Side-chain variants of a minibinder against a plasmid stabilization protein

The target is a plasmid stabilization protein from Verrucomicrobiaceae.

Target sequence: MRLTYTAEARMELVDAARYYRGCSQKLGREFKQQVEAAEDDILLHPEAWRPLDATYRRKLLRQFPYGLLYHEPEPGWIEIVAVMHLHREPDYWRRRVE

Starting binder sequence: DPDIEALKKLHARASKKVAKAKTEEEFQAVLDDAQDEFWNRLAAKYGKMGVPPGDLPAFLMENNPELLKEYDEMLTALEEQFKAQQ

The predicted pose of the binder on its target:
């Protein structure tokens, strides 16, 4: 099973990671670790996380107000479409996948 | 600590919902809602004090690291509760 990020989601990941690393080395490491843990959770049980609709689901990070929004376009392929801060407009990412 | 007291109340409500969850998906929805509630309350409270929501992890690490510890312990406890019901 493989996991990829769309270009927009990759930029959101990089921006958030850079932000927390600028706050402190510890926060930067913790953010990266929690993204990796969320990726692992999705890969292990892609069906377990909160559905947003018939196609998309959300996996939250434990200690950061961010979620990984994803779908499975083909069996065995997870595509992350957003690294979403929880206080953004809830559906802002949908135009990316229309 | 009002933030820890609010977290304890959140834990109690989430625990009742976990007791009713029958599937992994139902359980994860309860956790997702609890995490949303935790962050939304803090964003509302500390946003009035000029803390942007993205800054909350750094703010809490500096000013109330016990809250972050208790929050993580709540999530673990809810996971253990659901696992025990299976």
């Amino acid at each position: 099973m493989r996991l990829t990020y769309t270009a927009e989601a990759r930029m959101e990941l990089v921006d958030a990671a850079r932000y927390y690393r600028g706050c402190s080395q510890k926060l930067g490491r913790e953010f990266k670790q929690q993204v990796e843990a969320a990726e692992d959770d999705i890969l292990l049980h892609p069906e377990a996380w909160r559905p947003l609709d018939a196609t998309y689901r959300r996996k939250l990070l434990r200690q950061f107000p961010y979620g990984l929004l994803y779908h499975e376009p083909e069996p065995g392929w997870i595509e992350i479409v957003a690294v979403m801060h929880l206080h953004r407009e809830p559906d802002y990412w949908r135009r990316r996948v229309e | 600590d009002p933030d820890i007291e609010a977290l304890k109340k959140l834990h109690a409500r989430a625990s009742k919902k976990v007791a009713k969850a029958k599937t992994e998906e139902e359980f994860q929805a309860v956790l997702d809602d609890a995490q949303d509630e935790f962050w939304n309350r803090l964003a509302a409270k500390y946003g009035k004090m000029g803390v942007p929501p993205g800054d909350l992890p750094a703010f809490l690490m500096e000013n109330n690291p016990e809250l972050l510890k208790e929050y993580d312990e709540m999530l673990t406890a809810l996971e253990e509760q659901f696992k025990a019901q299976q």

All structures and effects on binding described here are computed predictions, not measurements.

1. The first candidate combines D55I and L75Y. In the starting binder, D55 on helix 3 hydrogen-bonds to target Y19, and L75 on helix 4 rests against target R62. The binder bearing both mutations is predicted to engage the target less tightly than the starting design, which remains the baseline. I55 and Y75 touch the same partners, but the bond to Y19 disappears, and target Q63 now bonds to binder D72 instead of L68. The lost Y19 bond may matter, although this pairing cannot separate the two mutations.

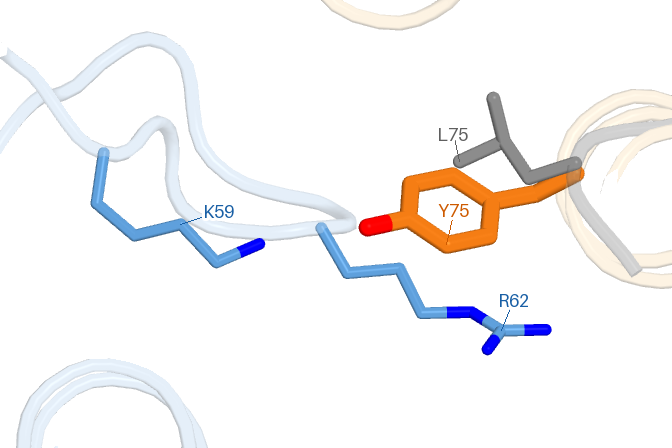
L75Y beside target K59 and R62, with the old side chain gray, the new one orange and target residues blue. These views use one predicted model apiece and draw its polar contacts as dashes; the text follows the consensus of the predictions, so the two can differ.

2. A58L enlarges a helix 3 alanine that lies against target C23. This mutation weakens predicted binding. The leucine reaches target L27 as well as C23, while binder L68 loses its backbone hydrogen bond to target Q63. The extra bulk may shift how the binder sits.

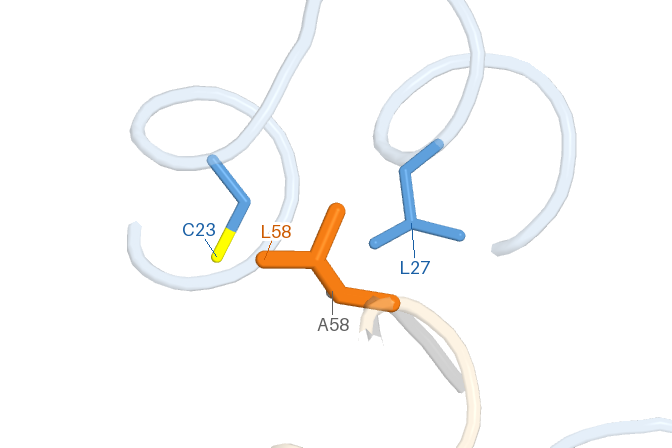
A58L with target C23 and L27.

3. D55L replaces the aspartate that hydrogen-bonds to target Y19. According to the model, it weakens the interface. Leucine lies against the tyrosine but cannot bond to its hydroxyl. Together with the isoleucine in candidate 1, this suggests that nonpolar contact is a poor substitute for the polar bond here.

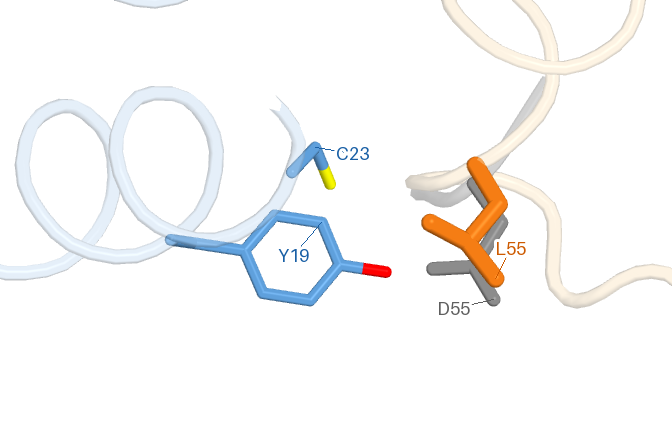
D55L near target Y19 and C23.

4. P53S alters a helix 3 proline that contacts target H87. The variant is expected to engage the target about as strongly as the baseline does, and is not retained. Serine keeps that contact and adds hydrogen bonds to target H85 and H87. Their benefit may be offset by the loss of proline's rigidity.

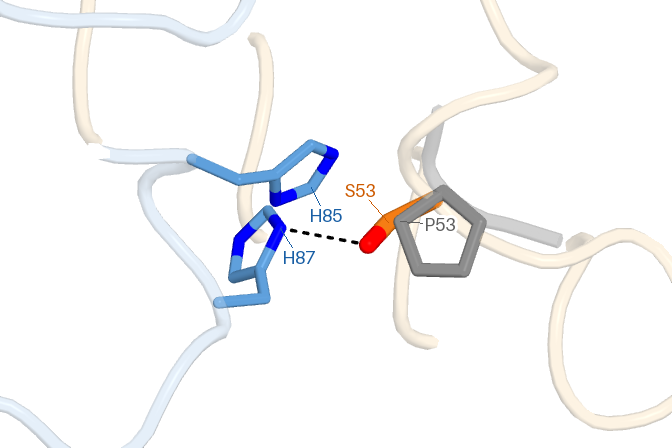
P53S alongside target H85 and H87.

5. E25A shortens a helix 2 glutamate that touches target P51 and forms a salt bridge with target R57. In a word, the prediction is neutral, and the baseline stands. Alanine gives up both contacts and only grazes target A48, which suggests that this salt bridge contributes little.

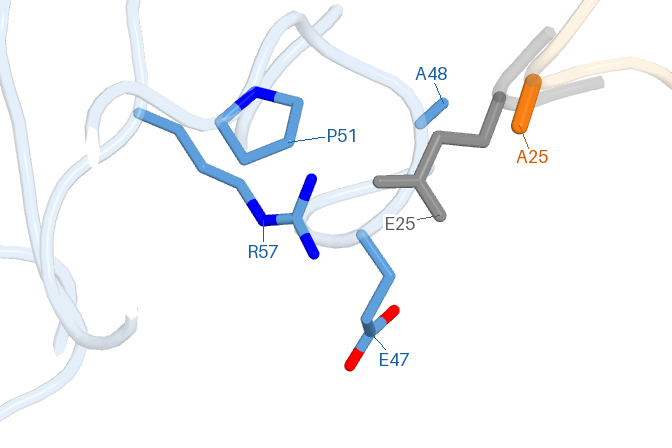
E25A among target E47, A48, P51 and R57.

6. A43E introduces a charge where a helix 2 alanine meets target H87. The binder bearing it is predicted to hold the target less tightly than the baseline does. Glutamate keeps the contact and hydrogen-bonds to H87, but binder L68 loses its backbone bond to target Q63. Stripping water from the carboxylate may cost more than the new bond returns.

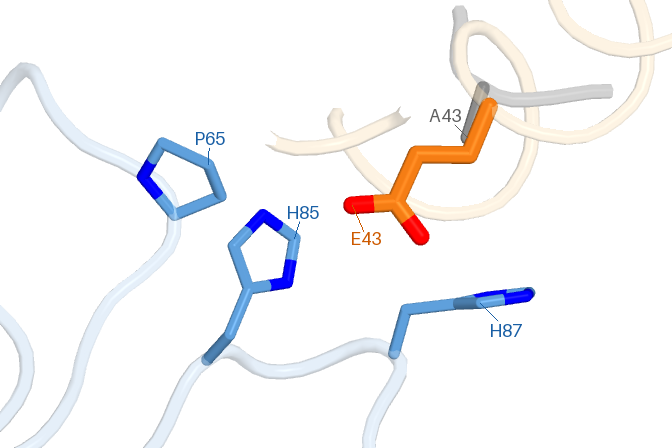
A43E with target P65, H85 and H87.

7. Q35G and D72L are made together. Q35, on helix 2, lies against target L60 and bonds to the backbone of target L61; D72, on helix 4, holds target R62 through a salt bridge and a backbone hydrogen bond. The pair greatly weakens predicted binding. G35 scarcely reaches L60, and L72 rests on target Q63 with neither bond to R62. Binder L68 and Y71 also lose hydrogen bonds to this loop. The lost polar network is a likely cause, and glycine may additionally loosen the helix.

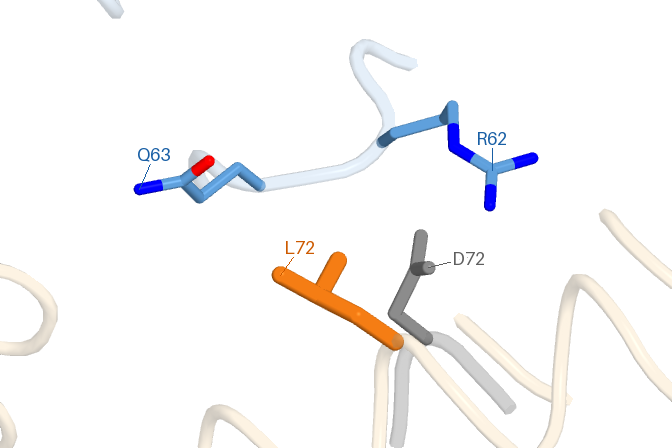
D72L beside target R62 and Q63.

8. A29L enlarges a helix 2 alanine that has no consistent contact with the target. The model indicates a stronger interface, and this candidate becomes the baseline. Leucine packs against target R50, which already pairs with binder D32 and D33. It probably complements those charges by covering the nonpolar stretch of the arginine side chain.

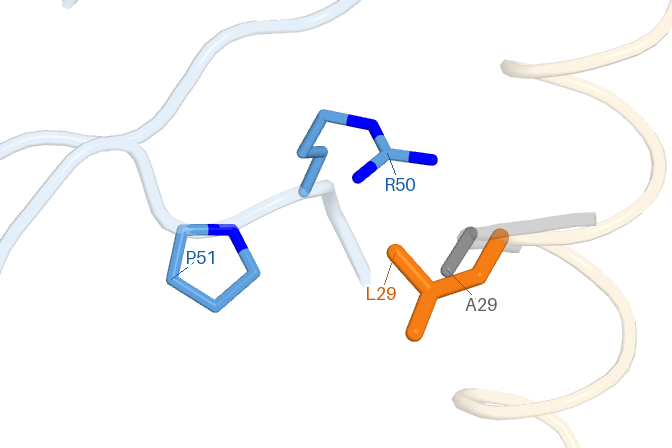
A29L next to target R50 and P51.

9. D72F replaces an aspartate that, in the new baseline, makes both its bonds to target R62 and a hydrogen bond to target Q63. The variant is predicted to engage the target far less strongly than the baseline does. Phenylalanine merely leans on Q63, and binder T76 also loses its hydrogen bond to R62. A nonpolar ring apparently cannot stand in for the arginine's acidic partner.

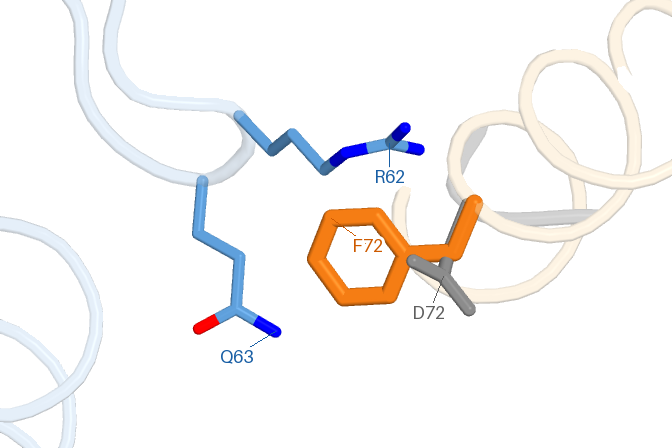
D72F with target R62 and Q63.

10. D72Y puts a ring with a hydroxyl in place of the same aspartate, the partner of target R62 and Q63. In brief, the predicted result is much worse. Tyrosine touches Q63 but reproduces none of the aspartate's bonds. All three replacements tried here remove the charge and add bulk, so the site seems to favor a compact acid.

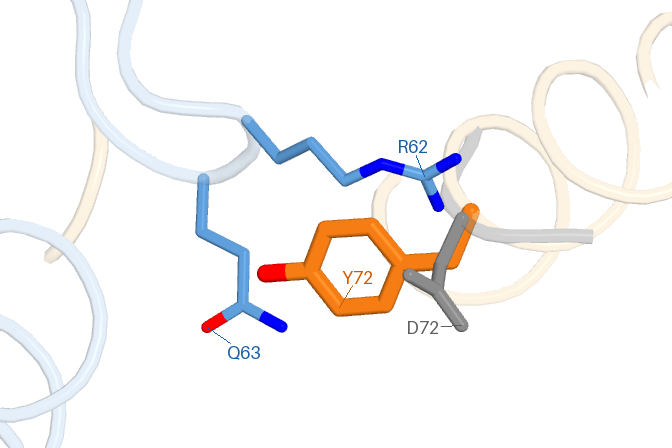
D72Y near target R62 and Q63.

11. E24F changes a helix 2 glutamate that makes no lasting target contact. The binder bearing it is predicted to engage the target more tightly than the baseline does, and E24F is carried forward with A29L. The ring settles against target H45, A48 and W49. It likely extends the interface by covering an aromatic and nonpolar patch that glutamate leaves unused.

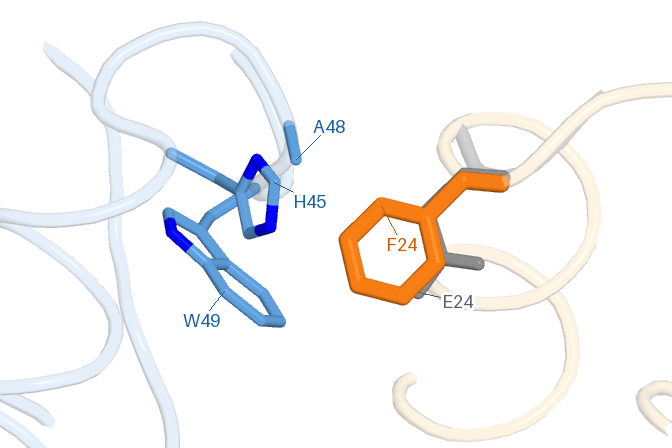
E24F with target H45, A48 and W49.

12. L29K exchanges the leucine lying against target R50 for lysine. This mutation weakens modelled binding. Lysine finds no stable contact, plausibly because its positive charge keeps it away from the arginine. Length alone therefore seems insufficient at this position.

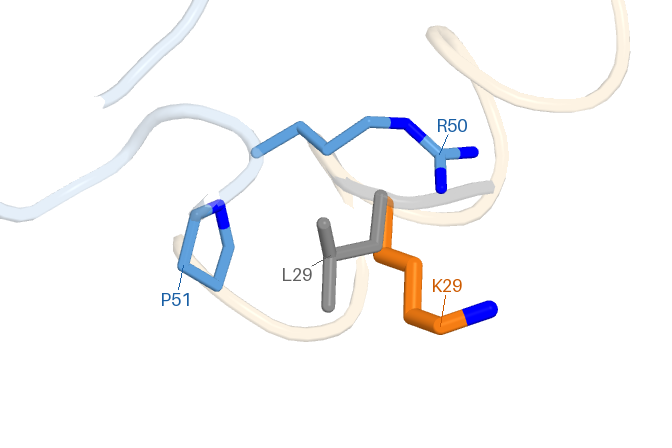
L29K beside target R50 and P51.

13. Q28Y and L29A alter neighbors on helix 2, where Q28 touches target W49 and L29 touches target R50. The model finds the interface much weaker. Y28 still meets W49, but A29 only brushes R50; binder F24 also loses W49, and binder E25 loses target A48. Undoing the gain of candidate 8 probably explains part of the decline, and tyrosine may add to it by crowding F24.

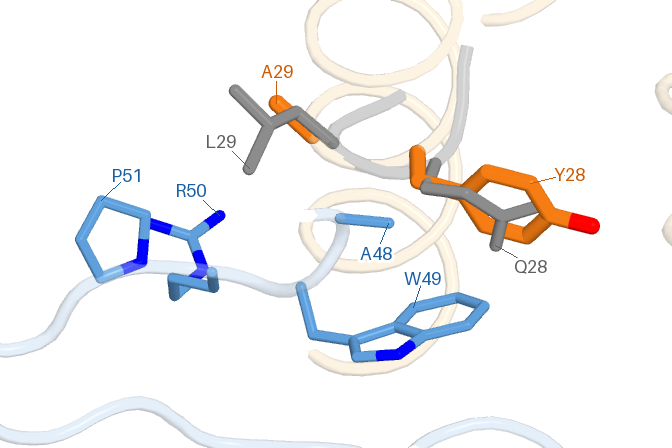
Q28Y and L29A with target A48, W49, R50 and P51.

14. Q28I is paired with D32L. Q28 contacts target W49, while D32, a turn further along helix 2, packs against target R50 and L60 and forms salt bridges with target R50 and R58. The variant is expected to engage the target far less strongly than the baseline does. Its placement on the target is too uncertain for new contacts to be assigned. Removing the acid shared by the arginines is a plausible cause, though Q28I may contribute.

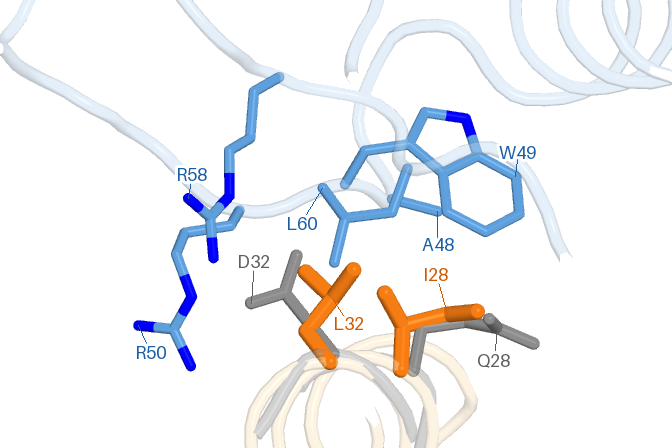
D32L and Q28I, superimposed on the baseline's pose, with target A48, W49, R50, R58 and L60.

15. Q28D and G54D add two acids. Q28 rests on target W49, and G54, on helix 3, makes backbone hydrogen bonds with target Y20 and H85. The computed verdict, in a word, is worse. D28 still touches W49, and D54 bonds to both of glycine's partners while also meeting target Y19. Binder L29 gains a backbone bond to target R50, but binder F24 and P53 lose their packing against target H45 and H85, respectively. These mixed changes offer no clear explanation.

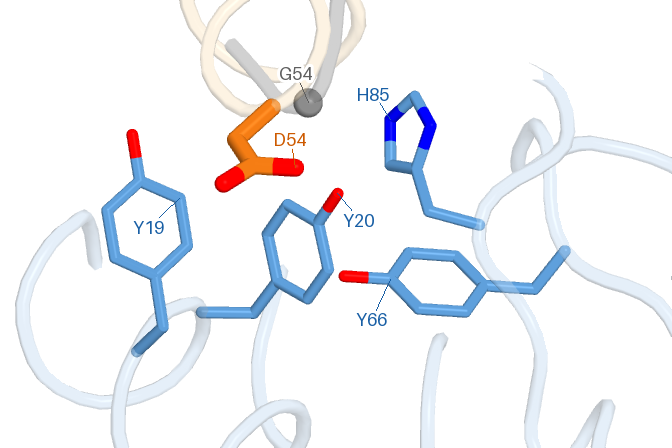
G54D among target Y19, Y20, Y66 and H85.

16. D36V accompanies P57Y. D36, on helix 2, forms a salt bridge with target R58, and P57, on helix 3, sits against target Y20, F64 and P65. The binder bearing both is predicted to engage the target more tightly than the baseline does, and both are kept. V36 only skims target R58 and L60, whereas Y57 retains proline's partners and adds target L27 and Q63. Binder M61 also reaches L27. Elsewhere, binder L29 and P53 gain backbone bonds, G54 loses one, and W39 and P53 give up some packing. Fuller coverage of a largely hydrophobic patch may outweigh the lost salt bridge, but neither mutation is tested alone.

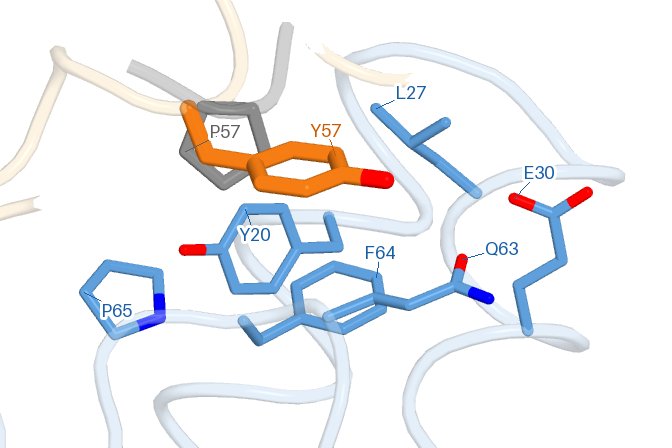
P57Y with target Y20, L27, E30, Q63, F64 and P65.

17. F24K replaces the ring that lies against target H45, A48 and W49. The mutation weakens predicted binding. Lysine still reaches H45 and A48 but misses W49, and binder E25 loses contact with A48. Since neither lysine nor the original glutamate engages the tryptophan, that contact may account for much of phenylalanine's advantage.

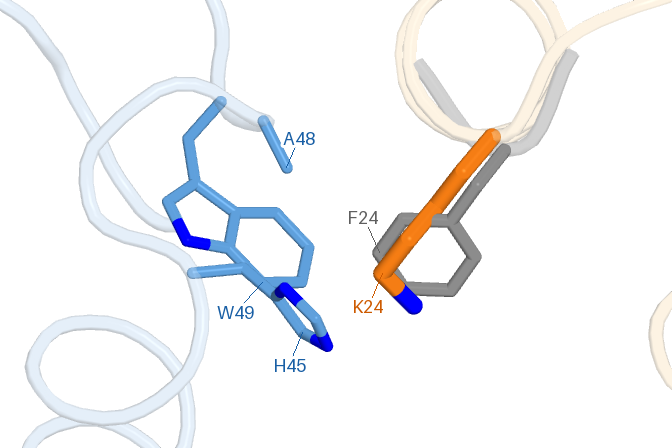
F24K near target H45, A48 and W49.

18. L75K and E79V alter two helix 4 partners of target R62: L75 packs against it and E79 forms a salt bridge with it. The model rates the interface about equal, so the baseline is kept. V79 makes no regular contact, while K75 lies along R62 and bonds to its backbone despite their like charges. Binder Q35 and Y71 lose their bonds to that backbone, and binder W39 loses target F64. The contacts do not readily explain why these losses are tolerated.

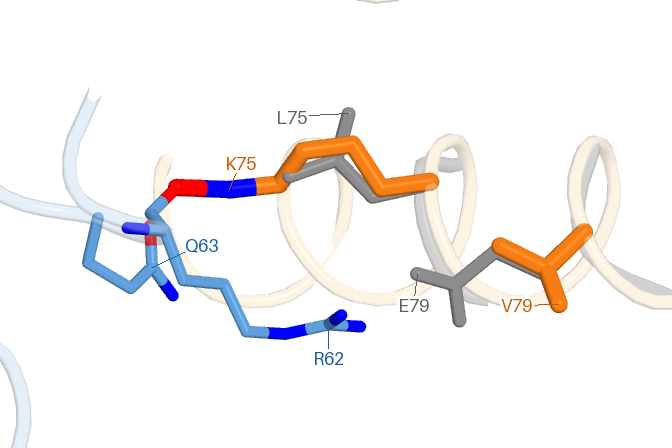
L75K and E79V beside target R62 and Q63.

The best design is candidate 16, which carries E24F, A29L, D36V and P57Y. Its interface is modelled with confidence, and it is predicted to bind far better than the starting design.

Final binder sequence: DPDIEALKKLHARASKKVAKAKTFEEFQLVLDDAQVEFWNRLAAKYGKMGVPPGDLYAFLMENNPELLKEYDEMLTALEEQFKAQQ

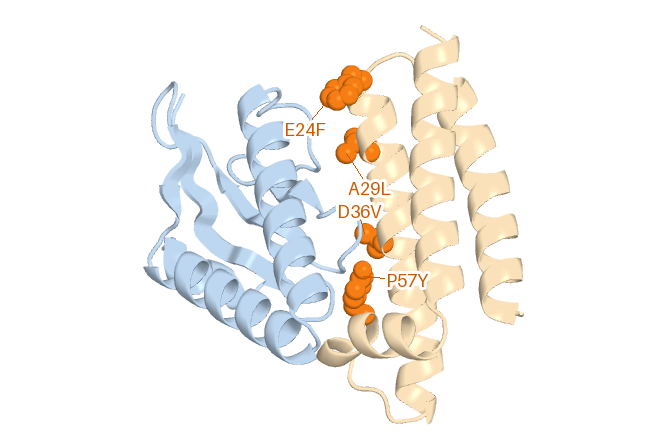
The final complex, with the target pale blue, the binder pale orange and the side chains that differ from the start as orange spheres.

For this target, the predictions favor compact acids facing its arginines, supported by hydrophobic packing. The clearest case is binder D72 at target R62. Binder D32 between target R50 and R58 appears similar, although that evidence comes from a double mutation with an uncertain pose. Binder D55 is preferred as a hydrogen-bonding partner for target Y19. Salt bridges are not all equally important, as variants lacking those of binder E25, D36 or E79 show no net predicted loss.

The favored packing comes from an aromatic ring at binder position 24 against target H45, A48 and W49, and a leucine at binder position 29 along target R50. Tyrosine at binder position 57, over the target patch around Y20, L27 and F64, is favored in combination with valine at 36. The predictions argue against bulky uncharged residues at binder position 72, aliphatic replacements at 55, and lysine at 24 or 29. They also prefer alanine to glutamate at 43 and to leucine at 58, even though the larger side chains make additional contacts.